The target was a NIDO domain-containing protein from the Onchocercidae, a family of filarial nematodes, and the sequence used may represent a single domain of it. Its site was made mostly of β-strands, with backbone available for pairing, a face of aliphatic and aromatic side chains, and a rim bearing polar and charged residues.

Target sequence: MLARLTLSVHNKFHQKDFRARSLFIISYDRMLQIDTDQENSFQVVIARGDNATFAMYLFEQIESDSGLSGFSSGIEFFELPFEMLANGSNINERGKWLFRIDGIVPLHCPAGTLDPPLCQRECDAGTWGFRCENKCHCRNDIPCDFATGFCSNAQCADGWTGISCFEG

Starting design, a 70-residue minibinder: MIEFEVGGARVRDDEDLEITRIRYSRDSPDVEVPFELGGQRLRASKDRNRFLIEVDIRWKIFALQFRRRN

A model of the two together, with the target as the first chain:
Amino acid sequence: MLARLTLSVHNKFHQKDFRARSLFIISYDRMLQIDTDQENSFQVVIARGDNATFAMYLFEQIESDSGLSGFSSGIEFFELPFEMLANGSNINERGKWLFRIDGIVPLHCPAGTLDPPLCQRECDAGTWGFRCENKCHCRNDIPCDFATGFCSNAQCADGWTGISCFEG
Amino acid sequence: MIEFEVGGARVRDDEDLEITRIRYSRDSPDVEVPFELGGQRLRASKDRNRFLIEVDIRWKIFALQFRRRN
């Protein structure tokens, strides 16, 4: 579990220096929907490092036909799509949903993707990063990597430097 | 029955990893389990219709909540 979670944080949220200091694993085994025989098995993992906190939902089995999953810091509630809990994902890992929750505004999608909760849309060409908020700065105006901002020709446009060409 | 596992795995490179595992089964009583480890506060709860995790005083994480019948 830890190694797989760490790999997802590194590859999907581009936090290569993330190392968990605390890991809280809360498991709910075969919980019954009220007045039914519908069983629901699921986990939440809270992974806390020096500079980041991630929440991961794991839905093994959801037999209930309705319900609510989501999170809030008191400002807004983010809801997962109930019909897709066990079969969907925002990180292309069926039944797994990963969110960064240590900021004022949580990150609902991996870098380079849009449209939570499924995050299937990629950034428009010429943009990159979380919520696609950064512009590419590659020589000859070529598009950069949607997630990282790396230029395929390894050359920044005039006036820019650094691995993602985001420095002046 | 509520199962607890409190432990740590220490990485040789001066890193501490503390792992807390809380497992609710169907037969577990409806209780809230408060926990603090390394200055981090967590409360996990189970009742008939709501499975909630509070992290510090800010985050409420609804693992699942059943909706009431009409």
């Amino acid at each position: 579990m830890l190694a797989r979670l760490t790999l997802s944080v590194h590859n999907k949220f581009h936090q290569k220096d993330f190392r968990a200091r605390s890991l809280f694993i809360i498991s709910y085994d075969r919980m019954l929907q009220i007045d039914t025989d519908q069983e629901n098995s699921f986990q939440v993992v809270i992974a806390r490092g020096d500079n980041a906190t991630f929440a991961m939902y794991l839905f093994e089995q959801i037999e209930s036909d309705s319900g609510l999953s989501g999170f809030s810091s008191g400002i807004e509630f983010f809801e997962l799509p109930f019909e897709m809990l066990a079969n969907g994902s925002n990180i292309n890992e069926r039944g797994k949903w990963l969110f960064r929750i240590d900021g004022i505004v949580p990150l609902h999608c991996p870098a380079g993707t849009l449209d939570p909760p499924l995050c299937q849309r990629e950034c428009d060409a010429g943009t990159w990063g979380f919520r696609c908020e950064n512009k590419c700065h590659c020589r000859n105006d070529i598009p950069c990597d949607f997630a990282t901002g790396f230029c395929s020709n390894a050359q920044c446009a005039d006036g820019w430097t650094g691995i993602s060409c985001f420095e002046g | 029955m509520i199962e607890f596992e409190v432990g740590g795995a220490r990485v040789r490179d001066d890193e501490d990893l503390e792992i807390t595992r809380i497992r609710y089964s169907r037969d577990s009583p409806d209780v809230e389990v408060p926990f603090e480890l390394g200055g981090q506060r967590l409360r996990a709860s189970k009742d008939r219709n709501r499975f909630l995790i509070e992290v510090d005083i800010r985050w409420k994480i609804f693992a699942l909540q059943f909706r009431r019948r009409n």

At the outset, the binder's strand 3 paired with the target from Arg21 to Asp29, and its strand 7 paired with the target from Leu68 to Ser72. Between them, binder strands 4 to 6 covered the face containing target Phe24, Ile26, Tyr28 and Phe42. Each step made several replacements in the running best and was judged against it. All the structures and outcomes described here were computed, by predicting each complex and assessing its interface, and none was measured.

The first step made T20V and F35R, which on this prediction would make binding stronger. Binder Val20, in strand 3, kept the threonine's backbone hydrogen bonds to target Leu23 and Ile25 and its contact with target Phe24. In strand 4, binder Arg35 only grazed that ring, against which Phe35 had rested, while binder Gln40 gained contact with it and binder Leu42 reached target Ile26. Valine has threonine's branched shape without the hydroxyl, which plausibly suited an aromatic neighbour, although the replacements were not tested apart. Both were carried forward.

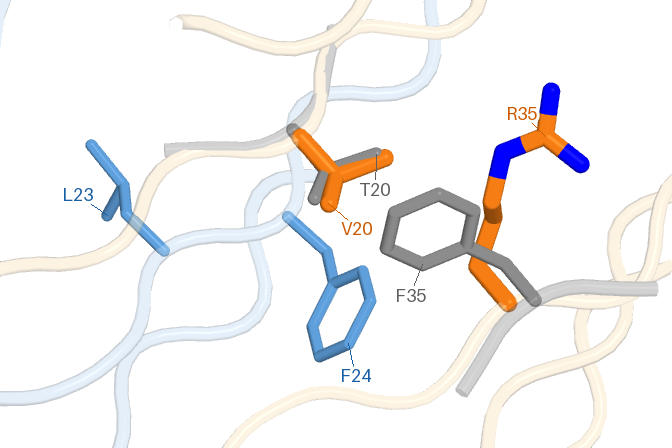
T20V and F35R beside target Leu23 and Phe24, with old side chains in gray, new ones in orange and target residues in blue. The close-ups each come from a single predicted structure, whose polar contacts are dashed; a bond that most other predictions lack is treated as absent in the text.

When Y24F, W59I and F62W were introduced into the running best, predicted binding improved. Binder Phe24 lay against target Ile26 and Tyr28 as the tyrosine had, suggesting that the hydroxyl was dispensable. Binder Trp62 preserved the strand 7 backbone bonds and the contact with target Phe77. In the preceding loop, Ile59 still touched target Ser73 and Ile101 but gave up the tryptophan's other contacts, while binder Arg58 gained hydrogen bonds to the backbone of target Ser73 and Gly103. The loop may have settled more comfortably around a smaller residue. All three replacements were kept.

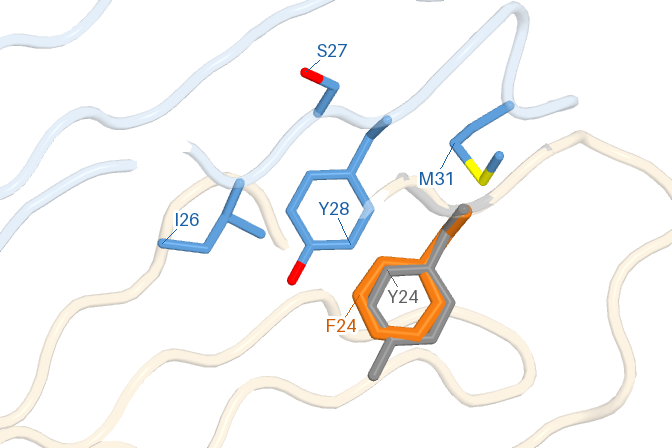
Y24F with target Ile26, Ser27, Tyr28 and Met31.

The binder with E18R and R67Q was predicted to be a hit comparable to the running best. Binder position 18 paired with target Arg21 and Leu23 through its backbone, and those bonds survived the charge reversal. In strand 7, Arg67 had bonded to the backbone of target Gln33 and touched target Gly67, whereas Gln67 only skimmed the surface. Those peripheral contacts apparently counted for little, or their loss was offset. Neither replacement was adopted.

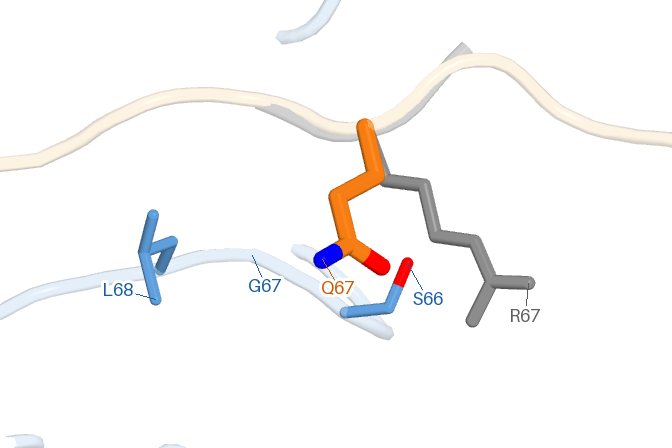
R67Q near target Ser66, Gly67 and Leu68.

Next came R26F, R58Q and F66S, which as modelled would make binding much weaker. Binder Phe26 kept its backbone pairing with target Asp29 but could not form the arginine's salt bridge to target Glu39, and binder Gln58 lost the bonds to target Ser73 and Gly103. Binder Ser66 offered a hydrogen bond to target Gln33 where a ring had lain across target Met31, Leu32, Gln33 and Asn40. The binder also shifted on the target. With polar and nonpolar contacts lost together, no single cause could be assigned.

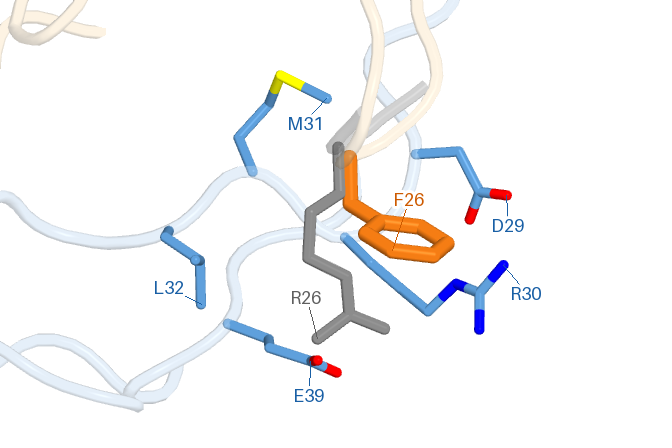
R26F among target Asp29, Arg30, Met31, Leu32 and Glu39.

When S25K and F51W were introduced, computed binding declined sharply. Binder position 25 hardly engaged the target as either serine or lysine. In strand 6, Trp51 met the same target residues as Phe51, namely Tyr28, Met31 and Phe42, while elsewhere binder Gly38 lost a hydrogen bond to target Arg48. The larger indole may have fitted poorly, but the local contacts did not explain so large a decline.

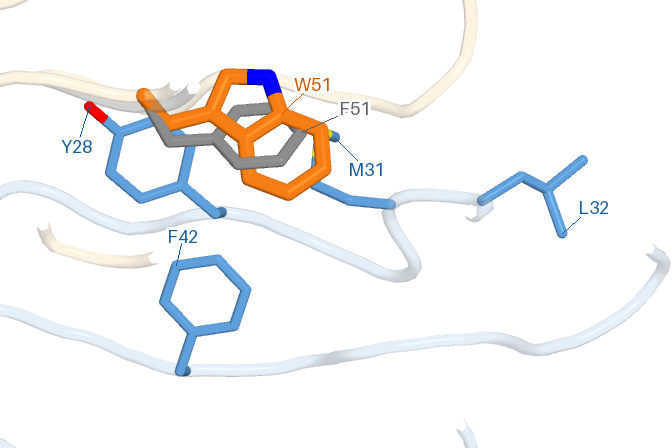
F51W with target Tyr28, Met31, Leu32 and Phe42.

The binder with E18N and R48E was a stronger predicted hit than the running best. Binder Asn18 stayed paired with target Leu23, bonded to the backbone of target Arg21 and added contact with target Ser22, although neighbouring binder Leu17 drew away from that stretch. Binder loop position 48 only brushed target Ile34 with either charge. A glutamate there might have acted through longer-range electrostatics or the binder's own fold, but the contacts offered no clear explanation. Both replacements were carried forward.

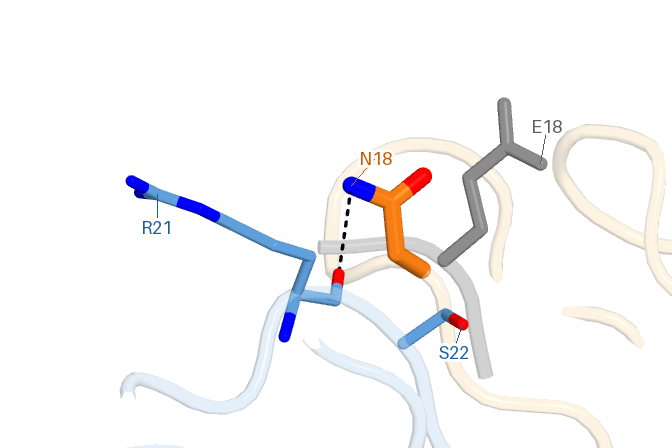
E18N beside target Arg21 and Ser22.

The following step combined L42I, F51K and A63Q, and on this prediction binding would be far weaker. No reliable arrangement of the complex emerged, leaving only the old contacts to reason from. Binder Leu42, in strand 5, had rested on target Phe24, Ile26 and Ile46, and binder Phe51 and Ala63 both on target Tyr28 and Phe42. A charge and a larger polar group among those rings would probably be costly to bury, and isoleucine's different branching may have added to the difficulty.

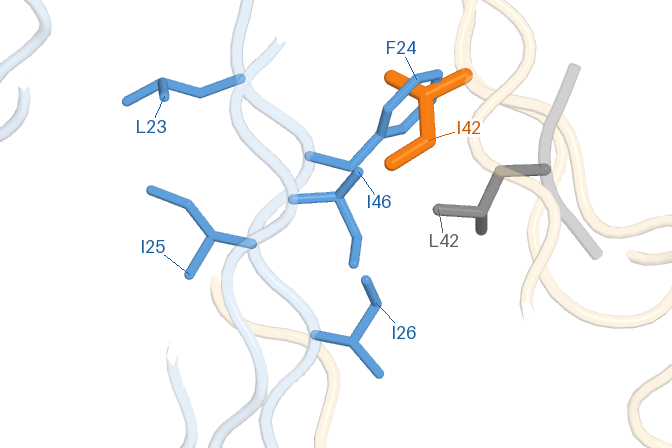
L42I, laid onto the earlier design's pose, with target Phe24, Ile26, Ile46 and their neighbours.

With V20E, L42F and L64V in the running best, predicted binding declined. Binder Glu20 retained the strand pairing but set a carboxylate against target Phe24. Binder Phe42 no longer touched target Ile26, nor did binder Ile22, and the shorter Val64 in strand 7 kept target Phe42 and Phe82 but lost Asn40. The side chains appeared to fit less well even though the strand pairing held.

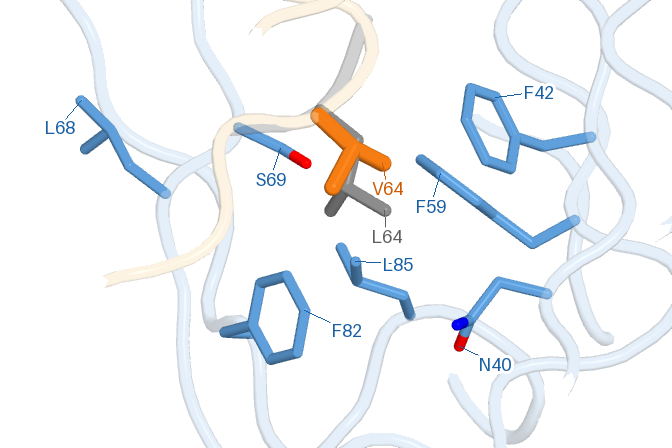
L64V with target Asn40, Phe42, Phe59, Phe82 and nearby residues.

The binder carrying I22Q and N49D was modelled as a much weaker hit. Binder Gln22 preserved the backbone bonds to target Ile25 and Ser27 but lost the isoleucine's packing against target Ile26. Binder Asp49, in a loop, touched target Ile34 just as asparagine had. The loss of a nonpolar, strand-favouring residue was the more visible explanation, though the new charge could also have mattered.

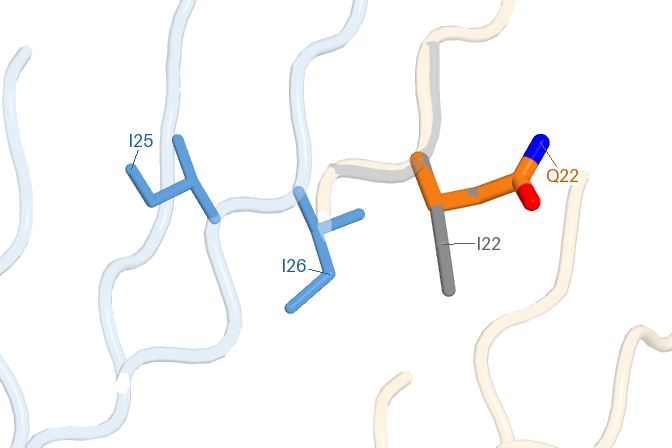
I22Q beside target Ile25 and Ile26.

Together, L42V, D56Y and W62H would, by the calculation, make binding much weaker. The variant could not be placed on the target with confidence. Valine shortened the binder side chain that had spanned target Phe24, Ile26 and Ile46, and histidine offered a smaller, more polar ring where tryptophan had met target Phe77. Binder Asp56 had no persistent contact to lose. Reduced hydrophobic coverage was a reasonable but unproven cause.

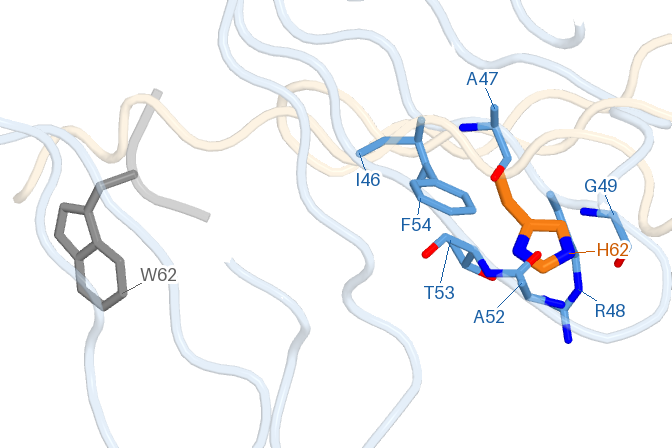
W62H, laid onto the earlier design's pose, with target residues including Ile46, Arg48, Thr53 and Phe54.

When F24Y, S25N and F51A were introduced, modelled binding fell steeply. Binder Tyr24 kept the phenylalanine's contacts, and Asn25 remained at the margin. Binder Ala51 still touched target Tyr28 and Phe42 but no longer reached target Met31, which also lost contact with binder Arg26. A methyl group in place of a ring probably left this region underfilled.

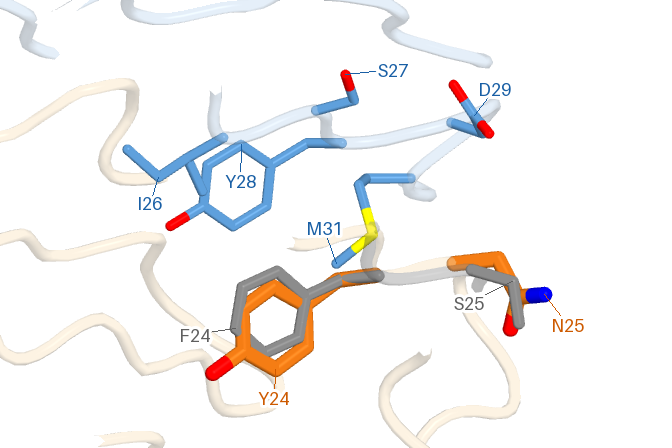
F24Y and S25N alongside target Ile26 to Asp29 and Met31.

The binder with Q40E, D56Q and L64W was a far weaker predicted hit than the running best, and its bound position was uncertain. Binder Gln40 had lain against target Phe24 and Arg48, binder Leu64 against target Asn40, Phe42 and Phe82, and binder Asp56 had been largely free. Tryptophan may have been too bulky for the leucine's place, and any attraction between the new glutamate and target Arg48 did not rescue the combination.

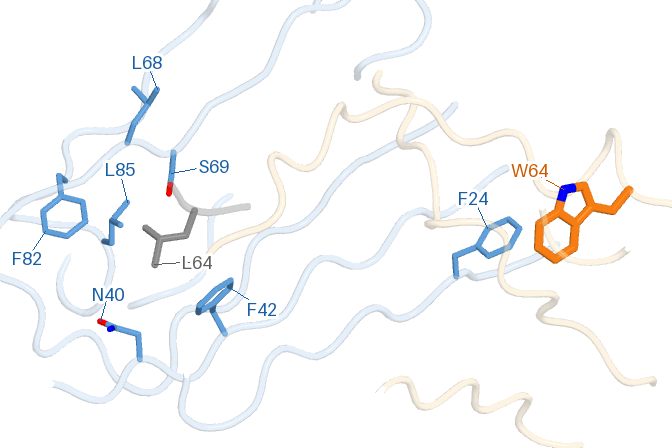
L64W, laid onto the earlier design's pose, with target residues including Asn40, Phe42 and Phe82.

The replacements A44W and K60I were expected to make binding much weaker. Again no dependable complex was obtained. Binder Ala44, in strand 5, had sat directly against target Ile26, where an indole would probably find little room. Binder Lys60 had paired with target Ser72 through its backbone, which isoleucine could in principle also do, so crowding at position 44 seemed the likelier cause.

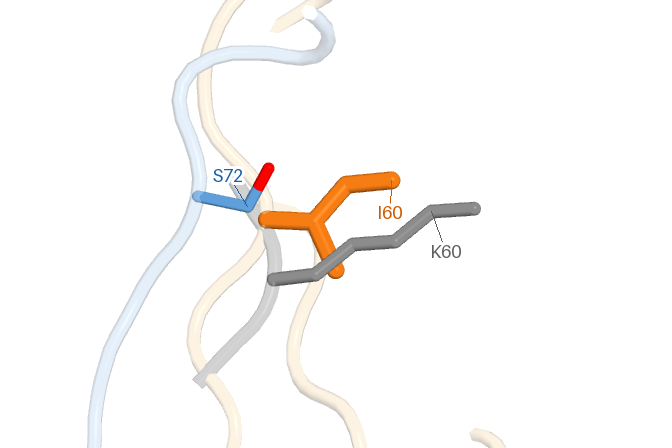
K60I beside target Ser72.

When D56Y and W62P entered the running best, predicted binding declined severely, with no well-defined placement of the binder. The backbone of binder Trp62 had bonded to target Tyr57 and Gly70. Proline lacks an amide hydrogen and distorts β-strands, so it plausibly broke this pairing as well as removing the ring that met target Phe77. D56Y had now appeared in two such variants, however, and could not be cleared of a part.

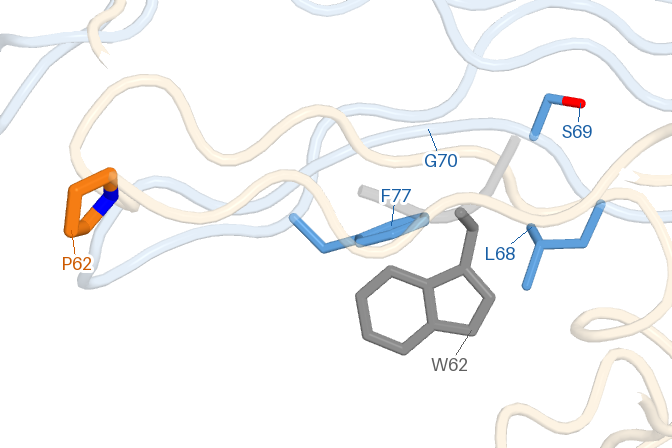
W62P, laid onto the earlier design's pose, with target Leu68, Ser69, Gly70 and Phe77.

The binder with K46Y, F51M and L52V was computed to be a much weaker hit. Binder Tyr46 still touched target Met31, Met51 kept the phenylalanine's partners, and position 52 stayed marginal. The losses lay nearby: binder Ser45 gave up its backbone bond to target Tyr28, binder Leu42 its contact with target Ile26, and binder Phe66 its contact with target Met31. The replacements may have changed how strands 5 and 6 were seated.

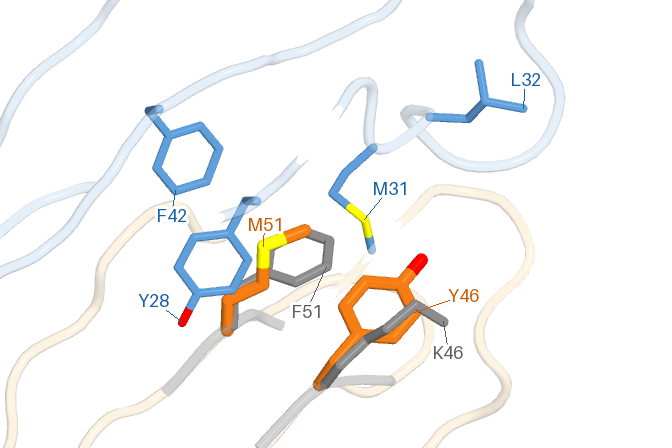
F51M and K46Y with target Tyr28, Met31, Leu32 and Phe42.

Another step made R23V, L42K and R67E, which on this prediction would weaken binding greatly. Binder Val23 lost the salt bridge to target Asp29, and binder Glu67 lost the one that Arg67 made to target Glu79 in the running best. Binder Lys42 kept target Phe24 but left Ile26 and Ile46, bringing its positive charge close to target Arg48. Each replacement plausibly worsened the match of charges.

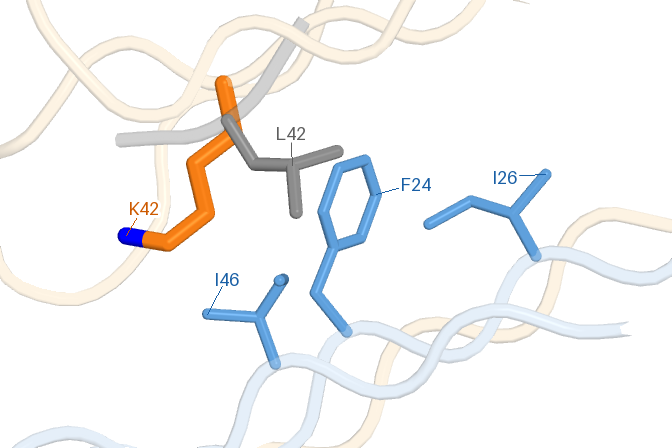
L42K with target Phe24, Ile26 and Ile46.

When F24Y and Q40I were introduced, computed binding declined. Binder Ile40 met target Phe24 and Arg48 as glutamine had, though with no polar group to offer the arginine. Binder Tyr24 kept its packing but lost the backbone bond to target Asp29, and the salt bridge from binder Arg23 to that aspartate went too. This suggested a loosening at the end of strand 3, without establishing which replacement caused it.

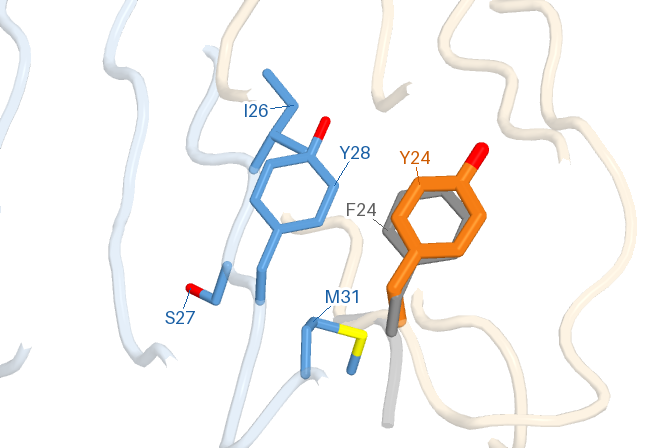
F24Y with target Ile26, Ser27, Tyr28 and Met31.

The binder with L17E, R23H and I59G was predicted to be a stronger hit than the running best. Binder position 17 remained peripheral, and His23 exchanged the salt bridge to target Asp29 for a hydrogen bond while still touching target Ser27. Binder Gly59 surrendered the isoleucine's contacts with target Ser73 and Ile101, but the binder shifted, bringing its Ile57 onto target Thr53 and Ile101 and its Phe24 onto target Met31. Glycine's flexibility may have allowed the rearrangement, although it was not tested alone. All three replacements were carried forward.

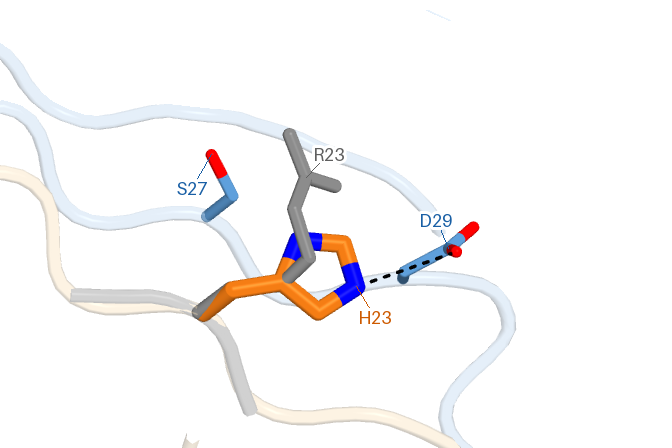
R23H beside target Ser27 and Asp29.

The combination of L42M, E48K and L52P would, as modelled, make binding weaker. Binder Met42 retained target Phe24 and Ile26 but lost Ile46, and binder Lys48 lacked the contact that Glu48 had by then made with target Ile34. Binder Pro52 scarcely met the target, like the leucine before it, but could have disturbed strand 6 from within. These replacements were not kept.

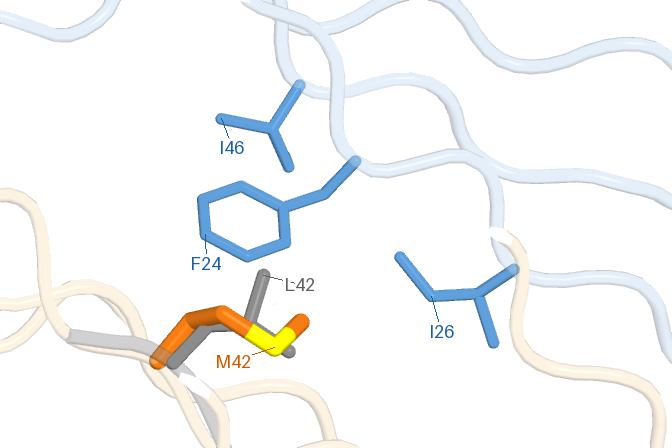
L42M with target Phe24, Ile26 and Ile46.

The best design overall was the one produced by the L17E, R23H and I59G step, and it was predicted to bind far better than the starting design. Relative to the start, it carried L17E, E18N, T20V, R23H, Y24F, F35R, R48E, W59G and F62W.

Final sequence: MIEFEVGGARVRDDEDENIVRIHFSRDSPDVEVPRELGGQRLRASKDENRFLIEVDIRGKIWALQFRRRN

In its confidently modelled interface, strand 3 kept its original alignment, whereas strand 7 had slid along the target. Binder Ala63, Gln65 and Arg67 now paired with target Ser72, Gly70 and Leu68, respectively. Binder Trp62 occupied the place first held by Trp59, against target Phe71, Ile101 and Pro106.

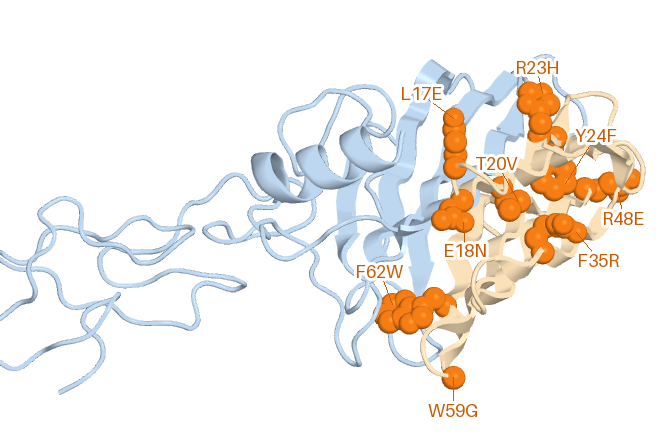
The whole final complex, with the target in pale blue, the binder in pale orange and side chains that differ from the start as orange spheres.

For this target, the predictions favoured a binder that paired its backbone with both target strands and covered the face between them with closely fitting nonpolar side chains. That meant binder Val20, Ile22 and Phe24 along strand 3, leucine at 42 over target Phe24, Ile26 and Ile46, a small residue at 44, and phenylalanine at 51 against target Tyr28, Met31 and Phe42. In the final alignment, binder Trp62, Leu64 and Phe66 extended this hydrophobic cover. At the rim, the favoured design had a hydrogen-bonding residue at 23 for target Asp29, and arginines at 26, 58 and 69 for target Glu39, Asp102 and Glu79, while loop position 59 needed no side chain. Because replacements always came in groups, the preferences at single positions remained inferences. The predictions went against every variant that altered binder Leu42 or Phe51, and against combinations that put charge, polarity or extra bulk on the hydrophobic face, stripped the rim of its salt bridges, or placed proline in a strand.